Q: The target is bacterial thioredoxin, with this sequence: MGSSHVIEVNDLNFAQEVLQTDTPVLVDFSASWCAPCKRLAPIVDEIAAETAGEVKVVKLDVDASPEAAQRFGIRGLPTVVAFQKGEPVGRHVGLTNKKTLLALLGR

The starting binder is a nanobody: QVQLQESGGGLVQAGGSLRLSCAASGISIAGEEIAWYRQTPGKQRERIAIIAIDGTIRYVDSVKGRFTISRDDAKNTMYLQMNSLIPEDTAVYYCNLAVHLGNVTLYFWGRGTQVTVSS

In silico complex, binder last:
């Protein structure tokens, strides 16, 4: 079960939640079968809680919503992509730590 | 560079059979997890058959006994044999390769092939 601070998005609302906002967004591209994704999840939850109100943290399941993953060239999981004003400004492929993920947004 | 290409889809009468093939290039499937998914309009893509890296084969209940996933690692190709087809099997079918590298899992999809089962 994900954090109450992490918003689940899909192909139907990706543009609205990620691309059409002035709030910085971290997108966690994930899948339920992905072991390193499960290991990253608590780190993403911590970021979402610590940055509530300043950063929107969302999660997308690539099996359920393949179009957003294809649009942004996601081939490895987990992948976190940082967006500002609708533009990807950083990404990280694979399991990592909180410091690396916050750095995608200049934090 | 890495490509998965499905073939063998098409129109078939209920009760008929089709064999889907998925040829991989740019990467070896040997020893890796392979799967078949399908998607109908308005529904989420569903994994219907898998060969896990330990060789375990699993199917969803709706295809069990009718569909068989297999592989030929020498030809770098995976297959889905579909027997006793029913109209509810109408969907786009995708092959999938997952390569587990510890801290990251790489995954690759084919472009999909349409299967249409008419009554």
């Amino acid at each position: 079960m994900g954090s109450s601070h992490v918003i689940e998005v899909n192909d139907l609302n990706f543009a609205q939640e990620v691309l059409q906002t002035d709030t910085p967004v971290l997108v966690d591209f994930s899948a339920s079968w992905c072991a390193p994704c499960k290991r990253l999840a608590p780190i993403v939850d911590e970021i979402a809680a610590e940055t509530a109100g300043e950063v929107k943290v969302v999660k997308l399941d690539v099996d359920a919503s393949p179009e957003a993953a294809q649009r942004f060239g996601i081939r490895g999981l987990p992948t976190v992509v940082a967006f500002q004003k609708g533009e990807p400004v950083g990404r990280h492929v694979g399991l990592t730590n909180k410091k690396t993920l916050l750095a995608l947004l200049g934090r | 560079q890495v490509q998965l290409q499905e073939s063998g889809g098409g129109l078939v009468q209920a009760g008929g059979s089709l064999r889907l093939s998925c040829a991989a290039s740019g990467i070896s499937i040997a020893g890796e997890e392979i799967a078949w998914y399908r998607q109908t309009p308005g529904k989420q893509r569903e994994r219907i058959a898998i060969i896990a890296i330990d060789g375990t084969i699993r199917y969803v209940d709706s295809v069990k006994g009718r569909f068989t996933i297999s592989r030929d690692d020498a030809k770098n190709t995976m297959y889905l044999q579909m027997n006793s087809l029913i109209p509810e099997d109408t969907a786009v079918y995708y092959c999938n390769l997952a390569v587990h590298l510890g801290n990251v899992t790489l995954y690759f999809w084919g472009r999909g092939t349409q299967v249409t089962v008419s009554s």

A: Every structure and effect here comes from prediction and computed scoring, with no experiment to confirm it.

Q: Numbering sequentially along each chain, the first trial changes the binder's tyrosine 107 to lysine. What happens?

A: The variant is far inferior by the score. Tyr107, in the CDR3 loop, lies against target Trp33, Val62, Arg75 and Leu77 and hydrogen-bonds to the backbones of Ile74 and Arg75. Lysine yields no reliable binding arrangement, perhaps because a flexible, charged chain suits this largely nonpolar patch poorly.

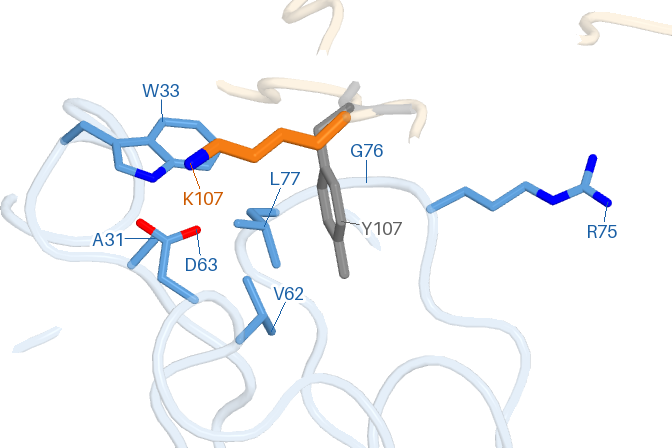
Tyrosine 107 (gray) to lysine (orange), overlaid on the earlier pose, with target residues including Trp33, Val62 and Leu77 in blue. The close-ups each come from a single predicted structure, whose polar contacts are dashed; some don't hold up in repeat predictions, and the text doesn't count them.

Q: What about threonine 105 to serine with leucine 106 to alanine?

A: That pair is predicted to weaken binding greatly. In CDR3, Thr105 rests on target Trp33 and forms a backbone hydrogen bond with Leu77, while Leu106 only grazes target Arg75 and Gly76. Both mutations remove nonpolar surface, but the variant's placement is too uncertain to show which loss matters.

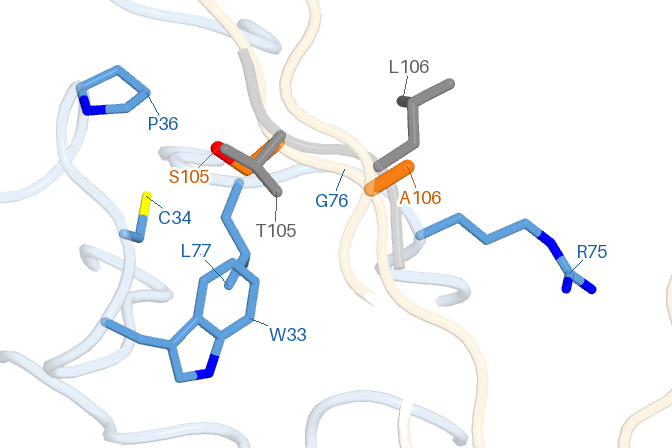
Threonine 105 to serine and leucine 106 to alanine, near target Trp33, Arg75 and Leu77.

Q: And valine 104 to leucine, threonine 105 to isoleucine and leucine 106 to threonine?

A: By the score, this is much inferior. Binder Val104 sits against target Gly76, Leu77 and Gly94. Glycines let a neighbor come close to the backbone, so a longer side chain may fit badly, though without a dependable model no single mutation can be blamed.

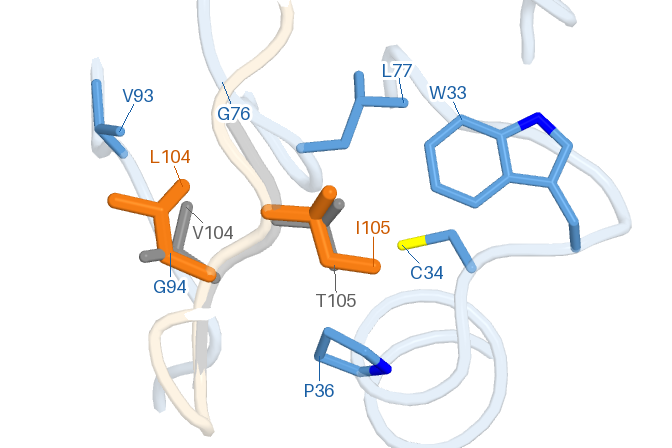
Threonine 105 to isoleucine and valine 104 to leucine, beside target Trp33, Leu77 and Gly94.

Q: How does threonine 105 to valine fare?

A: It is predicted to strengthen binding and becomes the parent sequence, on which further mutations are made. Val105 keeps the contact with target Trp33 and the backbone bond to Leu77, and also reaches Pro36. Valine has nearly threonine's shape, with a methyl replacing the hydroxyl, which probably suits these nonpolar rings better.

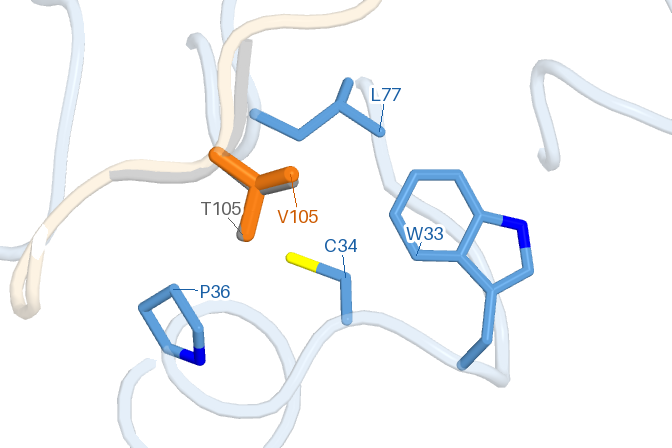
Threonine 105 to valine, with target Trp33, Cys34, Pro36 and Leu77.

Q: What follows from asparagine 103 to glycine, valine 105 to threonine and tyrosine 107 to leucine?

A: The score is about level, so the parent sequence stays. Gly103 retains a backbone bond to target Leu95 but gives up packing there, and Thr105 loses Pro36. Leu107 contacts target Trp33 and Leu77, without tyrosine's bond to Ile74. Elsewhere, binder Ala98 loses target Trp33 and binder Val104 loses Leu77, while framework Arg45 gains hydrogen bonds to the target backbone at Val62 and Asp63. Gains and losses may cancel.

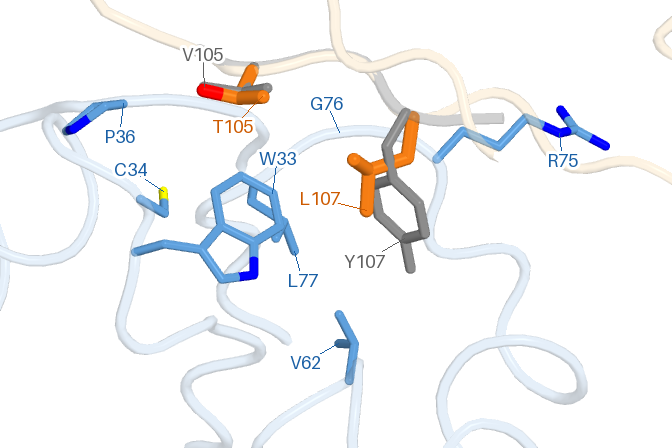
Tyrosine 107 to leucine and valine 105 to threonine, near target Trp33, Pro36 and Leu77.

Q: Take asparagine 103 to tryptophan, valine 105 to leucine and tyrosine 107 to aspartate. What results?

A: Predicted binding weakens sharply, and no trustworthy complex emerges. In the parent sequence, Tyr107 lies against target Val62, Ile74, Arg75 and Leu77. Burying aspartate's charge there could be costly, as could the added bulk at 103 and 105.

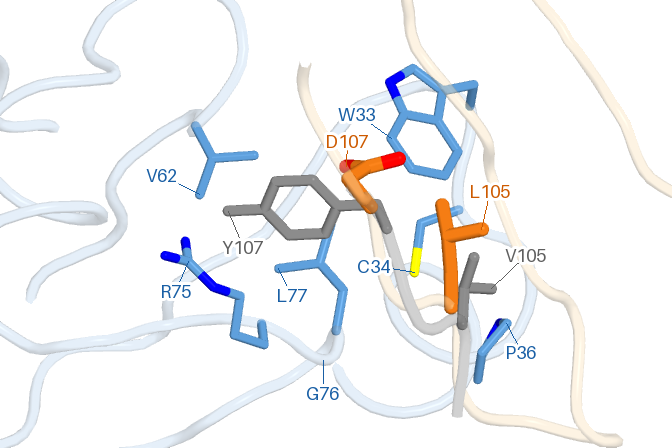
Tyrosine 107 to aspartate and valine 105 to leucine, overlaid on the earlier pose near target Trp33, Val62 and Leu77.

Q: And tyrosine 107 to asparagine alone?

A: It is far inferior by the score, and the binder cannot be placed reliably. Asparagine is uncharged, so charge alone seems not to be the issue here. A short polar group probably cannot replace the ring's packing.

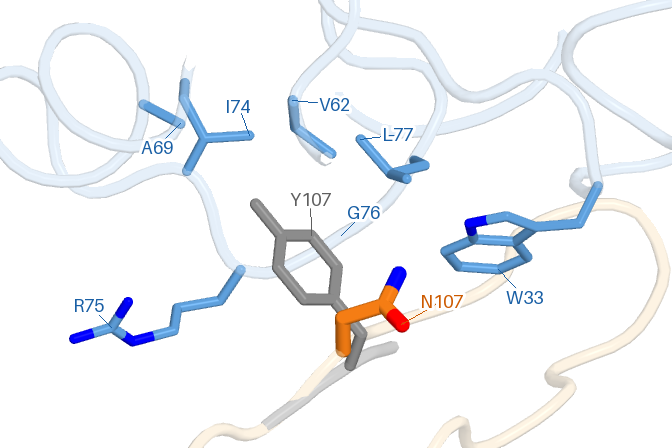
Tyrosine 107 to asparagine, overlaid on the earlier pose near target Val62, Ile74 and Leu77.

Q: What does valine 105 to tryptophan do?

A: It is predicted to weaken binding severely. No convincing arrangement results, but a plausible reason is that an indole cannot fit beside target Trp33 and Pro36 while the backbone stays bonded to Leu77.

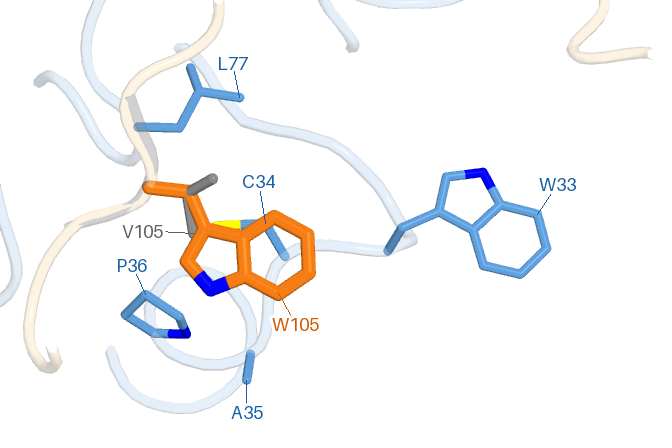
Valine 105 to tryptophan, beside target Trp33, Cys34 and Pro36.

Q: How about asparagine 103 to serine with valine 105 to leucine?

A: The pair is greatly inferior by the score. Backbone bonds to target Leu95 and Leu77 survive, but Ser103 no longer packs against Leu95. Leu105 keeps target Trp33 and trades Pro36 for Cys34 and Leu77, and binder Tyr107 picks up Trp33. These modest shifts do not readily explain so large a drop.

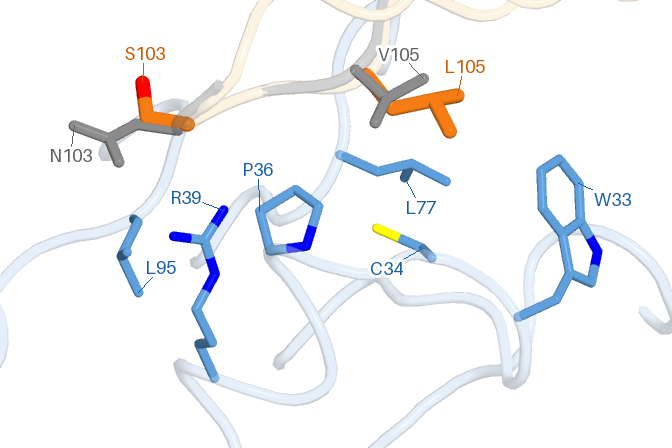
Valine 105 to leucine and asparagine 103 to serine, with target Trp33, Pro36 and Leu95.

Q: What of leucine 106 to phenylalanine with tyrosine 107 to arginine?

A: Binding is predicted to weaken. Phe106 settles against target Arg75 and Gly76, and Arg107 forms a salt bridge with target Asp63 while touching Trp33, Val62 and Leu77. However, tyrosine's hydrogen bonds to Ile74 and Arg75 vanish, and framework Arg47 loses target Trp33. The new charge pair apparently fails to compensate.

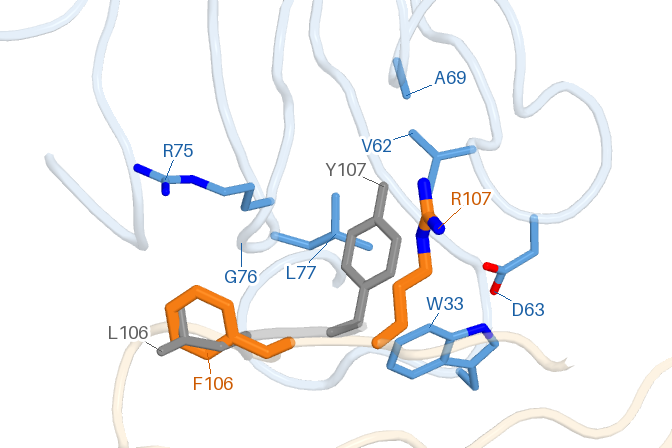
Tyrosine 107 to arginine and leucine 106 to phenylalanine, near target Trp33, Asp63 and Arg75.

Q: Next come glycine 102 to threonine, valine 104 to proline and leucine 106 to phenylalanine. How do they do?

A: They are far inferior by the score, leaving no credible model of the complex. Binder Gly102 normally hydrogen-bonds through its backbone to target Arg39. Replacing glycine and introducing proline both restrict backbone geometry, which might distort the loop.

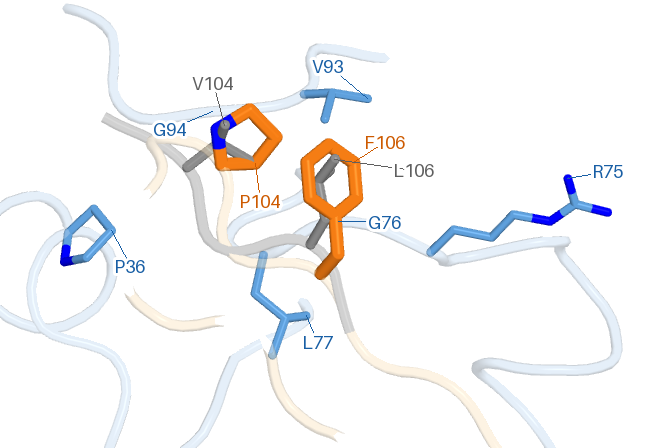
Valine 104 to proline and leucine 106 to phenylalanine, beside target Arg75, Gly76 and Gly94.

Q: And valine 105 to serine, leucine 106 to arginine and tyrosine 107 to phenylalanine?

A: A large weakening of binding is predicted. Ser105 loses target Pro36, Arg106 merely brushes Arg75 and Gly76, and Phe107 meets Trp33 and Leu77 but lacks the hydroxyl that bonds to Ile74. Serine at 105 again accompanies a steep fall, although it is not isolated.

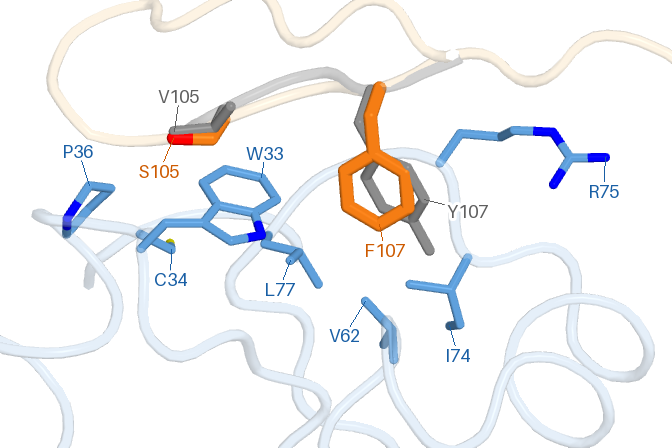
Tyrosine 107 to phenylalanine and valine 105 to serine, with target Trp33, Pro36 and Ile74.

Q: What happens with asparagine 103 to glutamate, valine 104 to leucine and valine 105 to leucine?

A: This trial is inferior by a wide margin in the score, and its contacts are too uncertain to read. All these side chains grow along a stretch that hugs the target backbone at Leu77 and Leu95, so crowding is a possible cause.

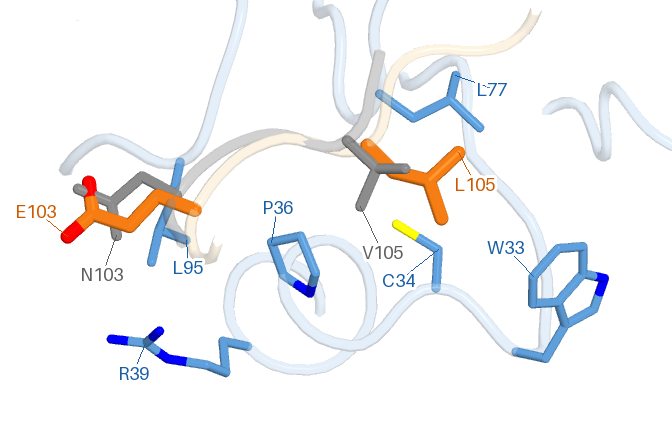
Valine 105 to leucine and asparagine 103 to glutamate, near target Trp33, Arg39 and Leu95.

Q: How does tyrosine 107 to phenylalanine fare by itself?

A: Predicted binding is essentially unchanged, and the parent sequence keeps tyrosine. Phe107 lies against target Trp33, Ile74, Arg75, Gly76 and Leu77 and preserves the backbone bond to Arg75. The hydroxyl looks dispensable, which suggests that the earlier loss with Phe107 involves its companions, Ser105 or Arg106.

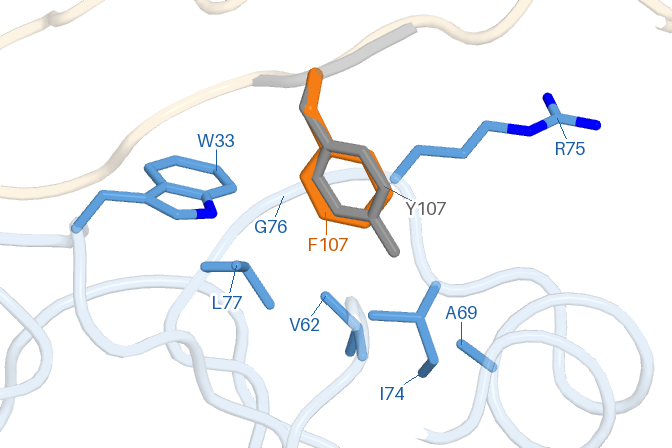
Tyrosine 107 to phenylalanine, among target Trp33, Ile74, Arg75 and Leu77.

Q: And valine 105 to proline?

A: Proline is much inferior by the score, with no dependable placement. It has no backbone amide hydrogen and constrains the chain, so it probably disrupts the pairing with target Leu77.

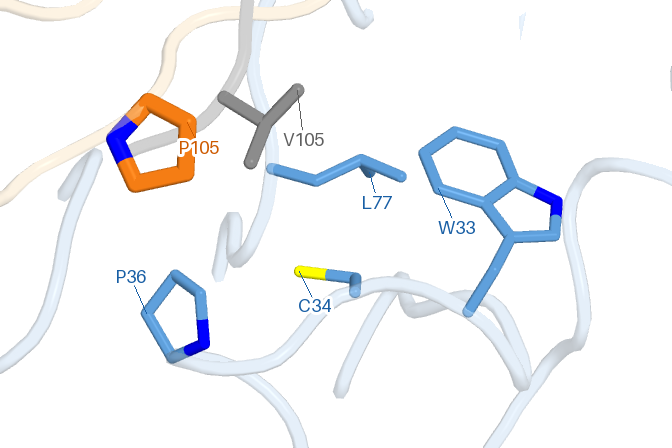
Valine 105 to proline, beside target Trp33, Pro36 and Leu77.

Q: What about asparagine 103 to arginine with valine 105 to leucine?

A: These are predicted to weaken binding. Arg103 keeps its contacts with target Leu95 and adds a hydrogen bond there, but brings positive charge near target Arg39. Leu105 again loses Pro36, and binder Tyr107 exchanges its Ile74 bond and Arg75 packing for a bond to Asp63 and contact with Trp33. The drop is smaller than with Ser103 and Leu105, perhaps because the Leu95 packing survives.

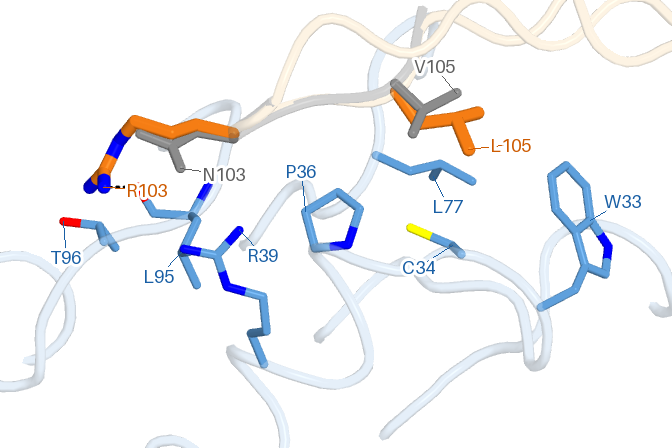
Valine 105 to leucine and asparagine 103 to arginine, with target Trp33, Arg39 and Leu95.

Q: How do valine 104 to isoleucine and tyrosine 107 to leucine fare?

A: Together they are superior by the score, and both enter the parent sequence. Ile104 keeps target Gly76 and Gly94 and touches Val93 instead of Leu77. Leu107 covers target Trp33 and Leu77 and retains the backbone bond to Arg75. Framework Arg45 gains bonds to the backbone of target Val62 and Asp63, as in the other Leu107 trial. The smaller residue may let the framework settle closer, but neither mutation is tested alone.

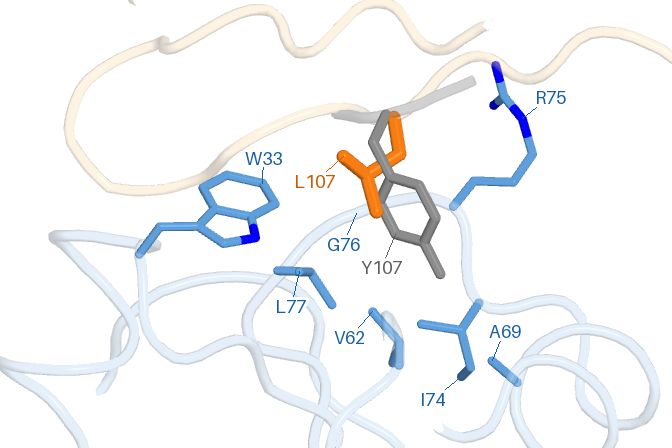
Tyrosine 107 to leucine, near target Trp33, Val62 and Leu77.

Q: And arginine 58 to threonine, leucine 106 to asparagine and phenylalanine 108 to tryptophan?

A: This set is predicted to strengthen binding and is carried forward. Trp108 rests against target Arg75, which Phe108 only skims, and a broad indole generally pairs well with arginine. Asn106 makes as little contact as leucine does, and binder position 58, in CDR2, has no consistent contact before or after. Trp108 offers the visible explanation, but the credit cannot be separated.

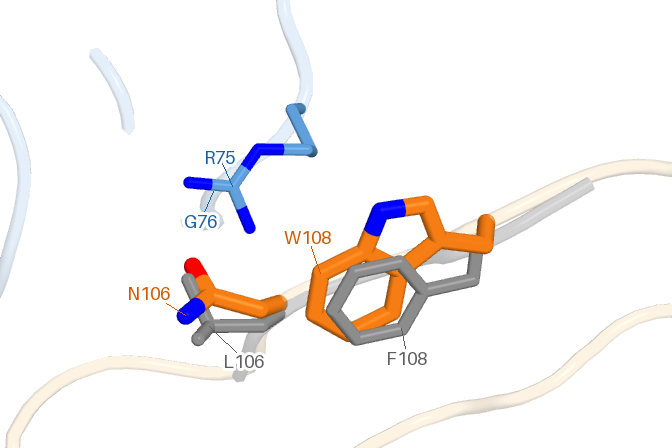
Leucine 106 to asparagine and phenylalanine 108 to tryptophan, beside target Arg75 and Gly76.

Q: Which design is best overall?

A: That last one, which is far superior to the start by the score and has a confidently predicted interface. It carries Thr58, Ile104, Val105, Asn106, Leu107 and Trp108: QVQLQESGGGLVQAGGSLRLSCAASGISIAGEEIAWYRQTPGKQRERIAIIAIDGTITYVDSVKGRFTISRDDAKNTMYLQMNSLIPEDTAVYYCNLAVHLGNIVNLWWGRGTQVTVSS

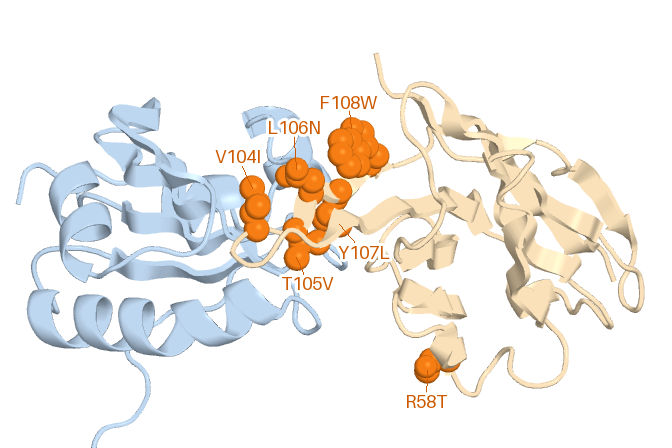
The whole final complex, with the target pale blue, the binder pale orange and side chains that differ from the start as orange spheres.

Q: What does this target want from a binder?

A: The predictions favor a CDR3 whose backbone hydrogen-bonds to target Arg39, Leu95, Leu77 and Arg75 through binder positions 102, 103, 105 and 107, respectively. Binder Arg47, Ala98, His100, Val105 and Leu107 gather around target Trp33, while framework Tyr37, Gln44 and Arg45 hold the target stretch from Val62 to Pro66.

For side chains, they favor beta-branched valine or isoleucine at 104, compact nonpolar valine at 105, and leucine or an aromatic ring at 107. Gly102 and Asn103 stay in place, lightly engaged 106 accepts asparagine, and Trp108 appears useful against target Arg75. They disfavor charged or small polar residues at 107 and tryptophan or proline at 105. Leucine at 104 and leucine or serine at 105 also look worth avoiding, though that evidence comes only from combined mutations.